The target was XerC from Actinomycetes, a tyrosine recombinase of the family that separates bacterial chromosome dimers.

Target sequence: MALGGDRNVHVDRDEVIGEFSRYLRLERDLSPHTVRAYLTDVGSLLDYMDGELEGLDIAVLRAWLAEQHGAGKARATLARRTACARTFTAYCHRRGWLPIDPGLLLGSAKAPRALPAVLDQQQAQAVLDAPSGDGEPKELRDQALLELLYATGVRVSELCSLDVDDVDRDRNVIRVMGKGRKERSVPFGLPALRALDRWCIHGRPLWVRAQSGPALFLGVRGGRIDAGTVRRVVHARLAQVEGAPDMGPHGLRHSAATHLLEGGADLRSVQELLGHASLNTTQIYTHVSIERLRAAYRQAHPRA

Starting minibinder, 71 residues: RREEEERELEELFRKYREKIEEFNKKYYRVKERGGDDNEDNDEVYDKISENVFRLVAEFYEEVEEIFRKYR

Folding the sequences together gives this model.
């Protein structure tokens, strides 16, 4: 607590969140799920402000919502966060923490225009490094599907359609059937390989049933995983990463492509990737590009 | 020689970053209209992603040429 600060109404982040949590549960009687969602939203807002609650005004609220809009959040999610912001600022005003209620000005439905956002590399790493449940089948599955989505950039429908035999461990590629029955091989790296092995060896056997067939990824009842489950896993994992924008598999796929470019800007990293003959750079466009890049690197780097 | 190679790689990276940022804007524009999980937009999202991956492939082909030039 500040010693003799300049304001009588200074409140720290933890106190604000605690008081708001109590308000939502006890005075508004909201469900535990709704309370958690609102507290996540408020946490995001307070972190965005990087400071004191007294600076919370309509410009800050609009900028915060614009940033989330740029991160590609669904219209329903933005509506929820807008409602949360209005509830929060009304509460702050009633408590005397804010001299006016800036949320009253959020009544319009028009979203502010914002620059597109991409998951940054540290956030992507945090999504992929999220805690595992000590070998629980669900956690092993979720880790493997996230690693594979990020490494390969395949469509959700393609991921769901993968069979165990589509994984070629000798070449470190997966065989994917795309639109128009066009087949392609997409490479993946060691992190995805390790996650797939853990799932296939320690997780999948515990969920396999007669209806599983050859499906690589299973739901909890043993059937082939559906796209809805994959989307929920992506959203849930991103929700665990502080500061990460809410996005689905399309956003993750887009971020992965951007990160391949960023990796290419580091000459040492590119050389190391090519030296392992397992390369993430060409997953969805052509097999020819991988072969050409490998050949050029071997000629350009005597030890590659 | 290495300084020249690094300058060319940096210029190349800057060029492709700008191109990809235009597709980042397109991605967000589609998401703004229909949300991130609207399956009706899957084809549009797929086209955007395919273009970004194509740009990445072009980038690495040009990296290959630069490495070859300074062999």
């Amino acid at each position: 607590m500040a010693l003799g600060g300049d304001r009588n109404v200074h409140v720290d982040r933890d106190e604000v969140i605690g008081e708001f949590s109590r308000y939502l549960r006890l005075e508004r009687d909201l469900s535990p799920h709704t309370v958690r969602a609102y507290l996540t939203d408020v946490g995001s807002l307070l972190d965005y402000m990087d400071g004191e609650l007294e600076g919370l005004d309509i410009a800050v609220l609009r900028a915060w919502l614009a940033e989330q809009h740029g991160a590609g959040k669904a219209r329903a999610t933005l509506a929820r966060r807008t409602a949360c912001a209005r509830t929060f600022t009304a509460y702050c005003h009633r408590r005397g923490w804010l001299p006016i209620d800036p949320g009253l000005l959020l009544g319009s439905a028009k979203a502010p225009r914002a620059l597109p956002a991409v998951l940054d590399q540290q956030q992507a790493q945090a999504v992929l490094d999220a805690p595992s449940g000590d070998g629980e089948p669900k956690e092993l599955r979720d880790q493997a599907l996230l690693e594979l989505l990020y490494a390969t950039g395949v469509r959700v429908s393609e991921l769901c359609s993968l069979d165990v035999d589509d994984v070629d461990r000798d070449r470190n590629v997966i065989r994917v059937m795309g639109k128009g029955r066009k087949e392609r091989s997409v490479p993946f790296g060691l992190p995805a390989l390790r996650a797939l092995d853990r799932w296939c060896i320690h997780g999948r056997p515990l969920w396999v049933r007669a209806q599983s067939g050859p499906a690589l990824f299973l739901g909890v009842r043993g059937g082939r995983i559906d796209a809805g489950t994959v989307r929920r896993v992506v959203h849930a994992r991103l929700a665990q990463v502080e500061g990460a924008p809410d996005m689905g598999p399309h956003g993750l796929r887009h971020s992965a492509a951007t990160h391949l470019l960023e990796g290419g800007a580091d000459l040492r990293s590119v050389q190391e990737l090519l030296g392992h003959a397992s390369l993430n750079t060409t997953q969805i466009y052509t097999h020819v590009s991988i072969e050409r890049l490998r050949a050029a690197y071997r000629q350009a780097h005597p030890r590659a | 020689r290495r300084e020249e190679e690094e300058r060319e790689l940096e210029e190349l990276f800057r060029k492709y970053r700008e191109k990809i940022e235009e597709f980042n804007k397109k991605y967000y524009r589609v998401k703004e209209r229909g949300g991130d999980d609207n399956e009706d937009n899957d084809e549009v999202y797929d086209k955007i992603s395919e273009n970004v991956f194509r740009l990445v492939a072009e980038f690495y082909e040009e990296v290959e040429e630069i490495f070859r030039k300074y062999r």

The site was largely helical. On the target, R155, R231 and R253 formed a basic region beside H250 and H254, while A257, L260, L261 and L267 offered a nonpolar surface. The binder lay against it with two helices and their connecting loop.

All structures and outcomes here were model predictions, not experimental results. Each candidate carried substitutions in the binder and was compared with the current lead, initially the starting design.

## Candidate 1: Y27→H/D36→P

With Y27→H/D36→P in the sequence, predicted affinity was far lower. Y27 in helix 1 had rested against target H250, G251 and H254 and hydrogen-bonded to the G251 backbone, while loop residue D36 had only grazed the target. The candidate could not be placed reliably. A smaller, more polar ring or a stiffer loop might have been responsible, and neither was kept.

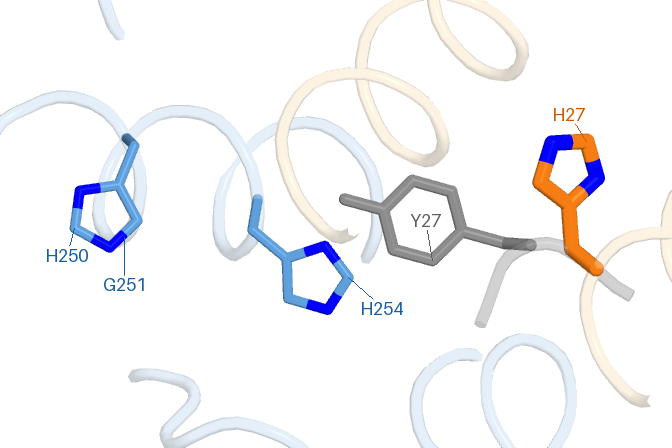
Y27→H near target H250, G251 and H254, with the old side chain gray, the new one orange and target residues blue. The close-ups each come from a single predicted structure, whose polar contacts are dashed; a bond that most other predictions lack is treated as absent in the text.

## Candidate 2: L9→Y

Versus the current lead, L9→Y was predicted to bind better. L9 in helix 1 had made no lasting contact. Tyrosine reached target G264 and L267 and hydrogen-bonded to the G264 backbone, suggesting that its length and polar tip suited the exposed backbone of a glycine. The binder shifted, bringing its F13 against target G264 and breaking its R17 salt bridge to target E262. Y9 was carried forward.

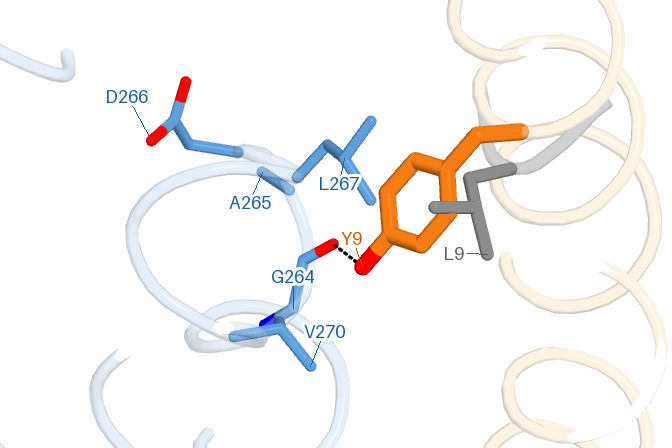
L9→Y beside target G264, A265, D266, L267 and V270.

## Candidate 3: K31→R/E50→D

For K31→R/E50→D, the computed verdict was favorable. In helix 1, R31 retained the lysine's hydrogen bond to the target D246 backbone. In helix 2, E50 had by then only brushed target R155 and R253, whereas D50 formed salt bridges with both, and binder F53 also gained contact with R253. The shorter acid probably placed its charge better, although it was not tested alone. Both substitutions joined the current lead.

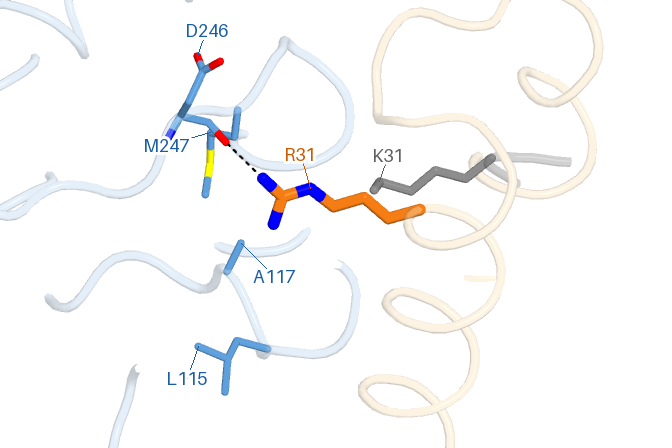
K31→R near target L115, A117, D246 and M247.

## Candidate 4: D50→N/E61→K

The change D50→N/E61→K left the modelled hold on the target much looser. N50 offered a hydrogen bond to target R253 in place of the salt bridges to R155 and R253. Position 61 in helix 2 had no stable contact before or after. The binder shifted, and its E39, F53 and Y60 lost some packing. Both substitutions made it less negative, plausibly a cost against these arginines, and both were dropped.

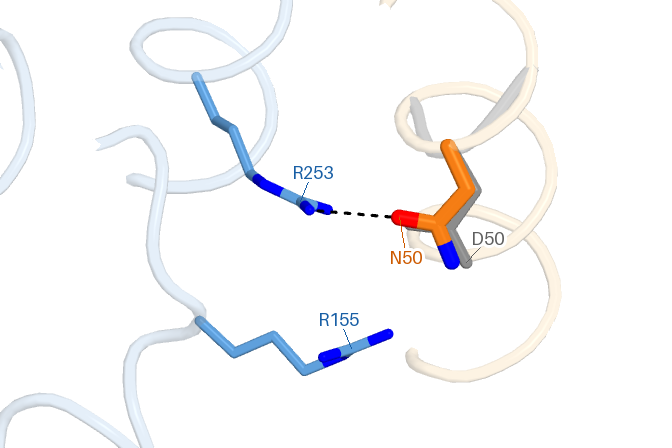
D50→N near target R155 and R253, with the old binder overlaid on the new pose.

## Candidate 5: E32→M

Far weaker binding was computed for E32→M. Neither side chain at this helix 1 position touched the target consistently, yet the binder adopted a different pose. The contacts did not explain the result, and E32 stayed.

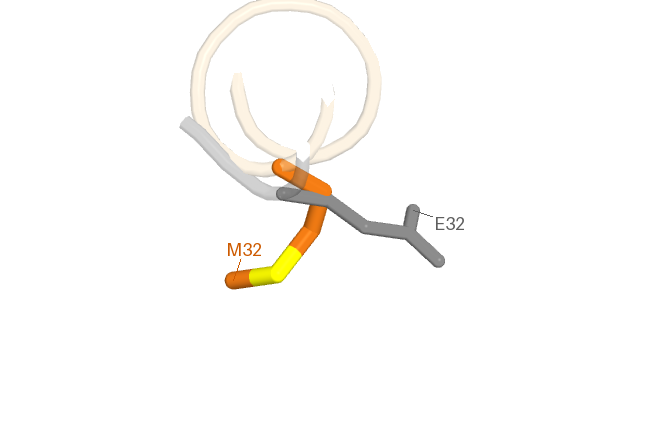
E32→M, with the old binder overlaid on the new pose and no target residue close enough to draw.

## Candidate 6: D42→S/A57→E

After D42→S/A57→E, both in helix 2, expected affinity worsened greatly. D42 had formed a salt bridge with target R231 and a hydrogen bond with H250, and serine kept neither. A57 had been out of contact, but in a different pose E57 paired with target R184 and touched V186. The new salt bridge apparently could not compensate for abandoning the earlier arrangement, so the current lead stood.

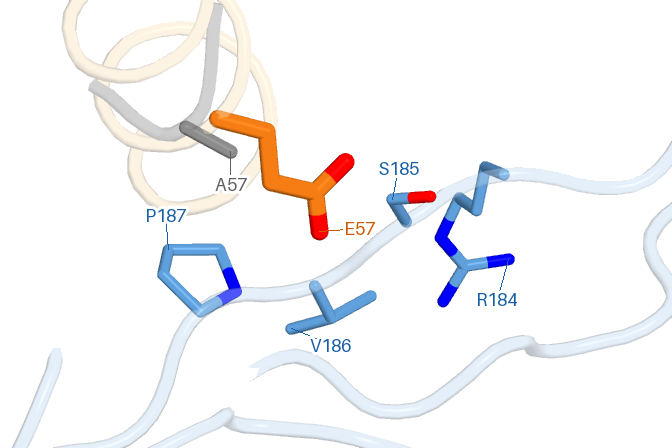
A57→E near target R184, S185, V186 and P187, with the old binder overlaid on the new pose.

## Candidate 7: F23→I/R31→Q/D37→V

Once F23→I/R31→Q/D37→V was introduced, predicted affinity fell sharply. Position 23 in helix 1 lost its slight contact with target H254. Q31 gave up the bond to the target D246 backbone and merely skimmed A117. In the loop, V37 lost the aspartate's contact with target R231 and hydrogen bond to H235, and as the binder shifted, its D36 let go of target G248. Weakened polar anchoring around the loop was a likely cause, and none of the three was kept.

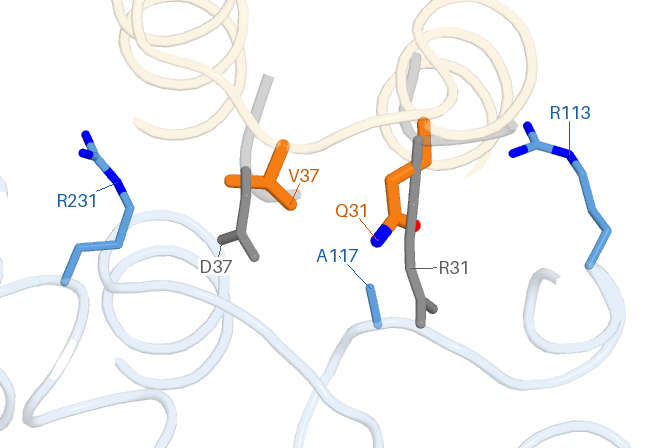
D37→V and R31→Q with target R113, A117 and R231, the old binder overlaid on the new pose.

## Candidate 8: Y27→F/Y28→R/E39→P

Against the current lead, Y27→F/Y28→R/E39→P bound better in the model. Y27 had been touching target G251 and H254, and F27 added A117 and H250, so the hydroxyl appeared dispensable. Its helix 1 neighbor, position 28, moved from target L115 to A117. P39 gave up the glutamate's salt bridge with target R231, but lay near the start of helix 2, where proline is often tolerated.

The pose shifted. Binder R31 now bonded to the backbone of target L115 instead of D246, S49 left target R253 to hydrogen-bond with H254, and V52 also met H254. All three substitutions were carried forward, with no way to credit one alone.

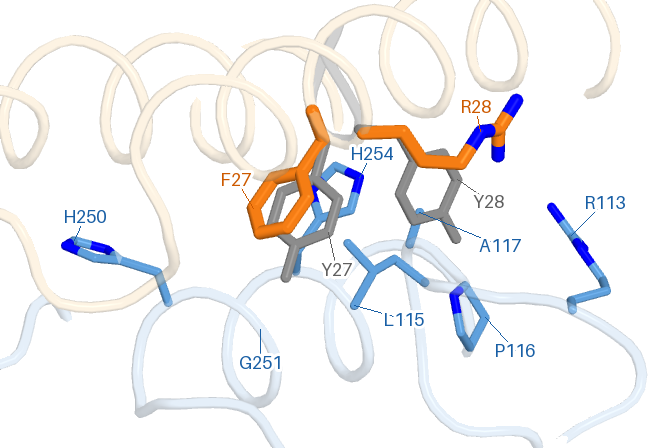
Y27→F and Y28→R with target R113, L115, P116, A117, H250, G251 and H254, the old binder overlaid on the new pose.

## Candidate 9: D46→N

For D46→N, the predicted verdict was roughly neutral. This helix 2 residue lost its salt bridges to target R155 and R253 but still lay against R155. Binder D50 may have supplied enough negative charge for those arginines. With no clear gain, D46 remained.

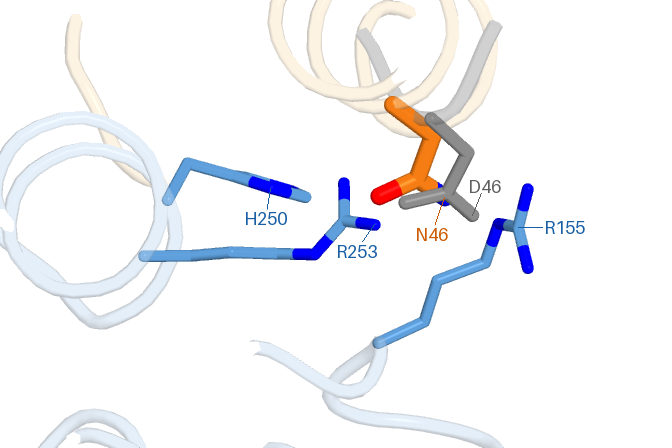
D46→N near target R155, H250 and R253.

## Candidate 10: S49→M

The change S49→M greatly loosened the predicted hold. S49 in helix 2 had hydrogen-bonded to target H254, and with methionine no dependable placement emerged. The long, nonpolar side chain could not replace that hydroxyl and probably crowded a close approach to the target helix. Serine was retained.

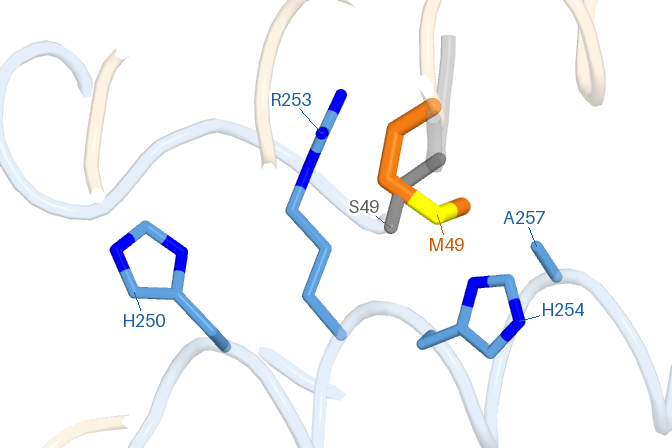
S49→M near target H250, R253, H254 and A257, with the variant overlaid on the earlier design's pose.

## Candidate 11: Y45→H/D46→G

Much weaker binding was computed for Y45→H/D46→G. In helix 2, Y45 had covered target H250 and D46 had engaged R155 and R253. The candidate's position on the target was uncertain. Since N46 had been tolerated, lost charge alone seemed an unlikely cause; the smaller ring, or glycine's destabilization of the helix, was more plausible. Neither was adopted.

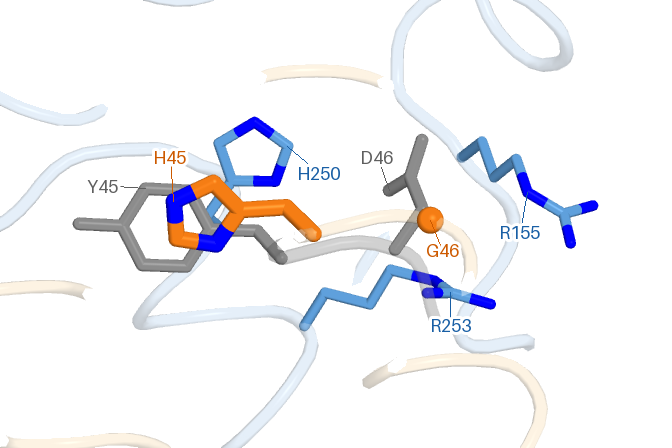
D46→G and Y45→H near target R155, H250 and R253, with the variant overlaid on the earlier design's pose.

## Candidate 12: F27→H/Y45→T

Following F27→H/Y45→T, modelled affinity was much worse. Both original rings had touched target H250. In a different pose, H27 met target L261 and T45 met H254. Together with candidates 1 and 11, this suggested a preference for large aromatics here, though neither position was ever changed alone. F27 and Y45 stayed.

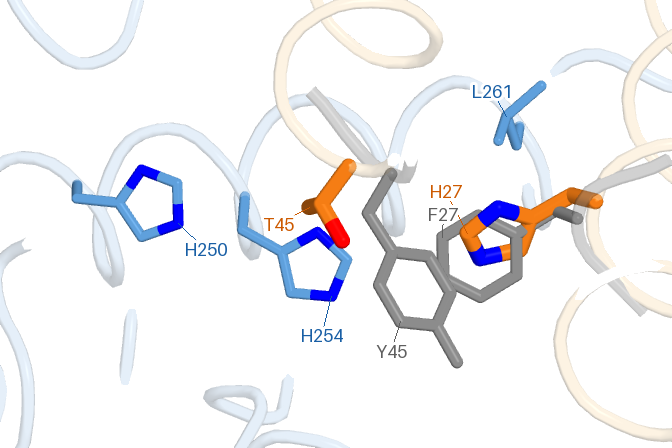
F27→H and Y45→T with target H250, H254 and L261, the old binder overlaid on the new pose.

## Candidate 13: F53→Y/F59→I/Y60→F

With F53→Y/F59→I/Y60→F in helix 2, predicted affinity was lower. Y53 gained a hydrogen bond to the target A257 backbone but lost R253 and I284, while I59 preserved contact with L261. Y60 had bonded to the backbones of target L260 and G264 and touched V270 and L279; F60, lacking the hydroxyl, touched L293 instead. The shifted binder also lost the bond from its Y9 to target G264. Those lost backbone bonds may have outweighed the gains, and the set was discarded.

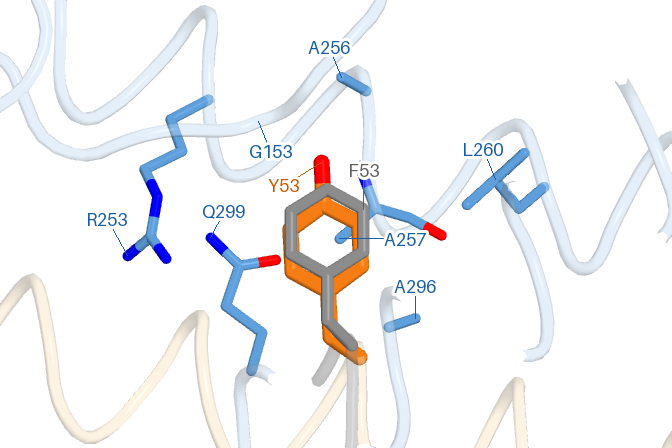
F53→Y among target G153, R253, A256, A257, L260, A296 and Q299.

## Candidate 14: P39→D/D50→Q/E61→D

Relative to the current lead, P39→D/D50→Q/E61→D was expected to bind far worse. D39 restored a salt bridge to target R231, but Q50 scarcely reached R155 and R253, and D61 lost a marginal contact with T281. Binder S49 also lost its bond to target H254. As in candidate 4, the decline accompanied loss of the acid at position 50, suggesting that this charge mattered. The current lead was unchanged.

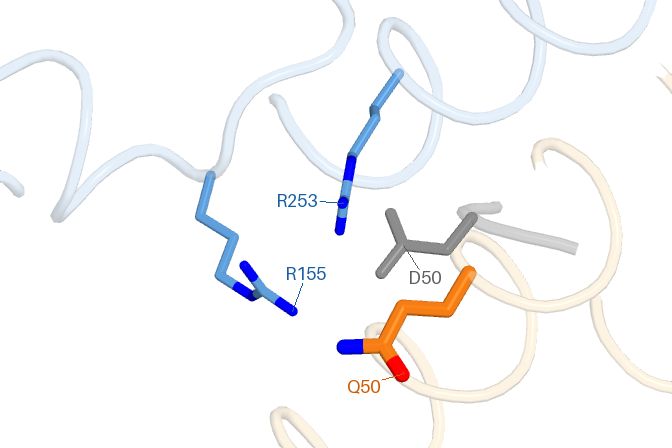
D50→Q beside target R155 and R253.

## Candidate 15: D36→V

For D36→V, the computed verdict was strongly unfavorable. D36 had touched target M247 and hydrogen-bonded to the G248 backbone. Valine, whose side chain cannot make that bond, lay against target A117 in a different pose. The aspartate probably helped position the loop, and it was retained.

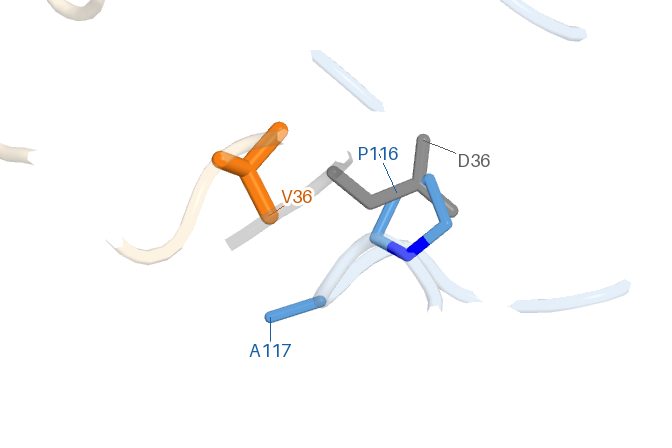
D36→V near target P116 and A117, with the old binder overlaid on the new pose.

## Candidate 16: R2→W/V52→N

The change R2→W/V52→N made the modelled hold far looser. R2, at the start of helix 1, had lacked a regular contact, while V52 in helix 2 had fitted against target H254 and A257. No trustworthy pose was found. Burying a polar amide in that spot was a plausible cost, although tryptophan could also have contributed. Neither was kept.

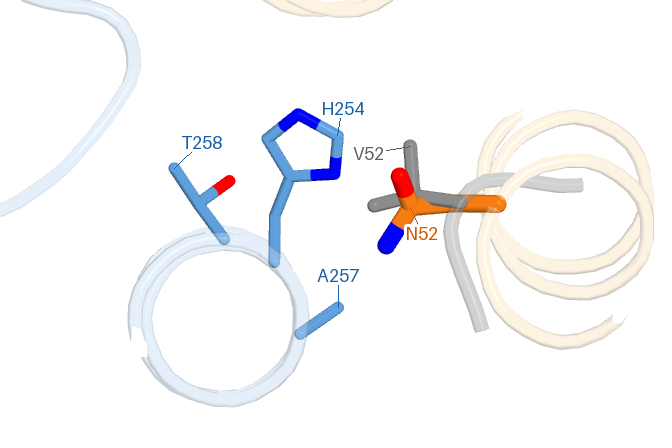
V52→N near target H254, A257 and T258, with the variant overlaid on the earlier design's pose.

## The design and its target

The best design was candidate 8, which had accumulated L9→Y/Y27→F/Y28→R/K31→R/E39→P/E50→D. It was predicted to bind far better than the start, through a confidently modelled interface.

Final sequence: RREEEEREYEELFRKYREKIEEFNKKFRRVRERGGDDNPDNDEVYDKISDNVFRLVAEFYEEVEEIFRKYR

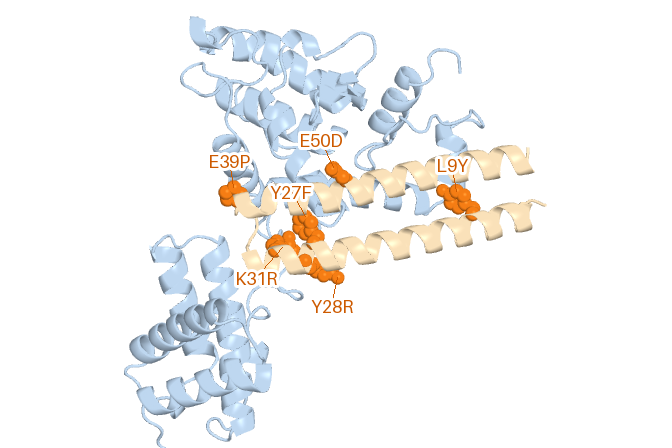
The final complex, with the target pale blue, the binder pale orange and side chains that differ from the start as orange spheres.

At the target's basic region, the predictions favored short acids: binder D50 against R155 and R253, D42 against R231 and H250, and loop residues D36 and D37 against G248 and H235. Binder position 46 tolerated a neutral amide. Around target H250 and H254, they favored large rings at binder positions 27 and 45, a small hydrogen-bonding residue at 49 and a compact nonpolar one at 52, with R31 reaching the target backbone nearby.

Along the nonpolar surface, binder F13, F53, V56, F59 and F67 supplied packing, while Y9 and Y60 combined packing with hydrogen bonds to the backbone around target G264. The predictions argued against bulk at binder position 49, valine at 36 and methionine at 32. Less directly, since other substitutions came with them, they also disfavored amides at 50 and 52, smaller residues at 27 and 45, and removal of the hydroxyl at 60.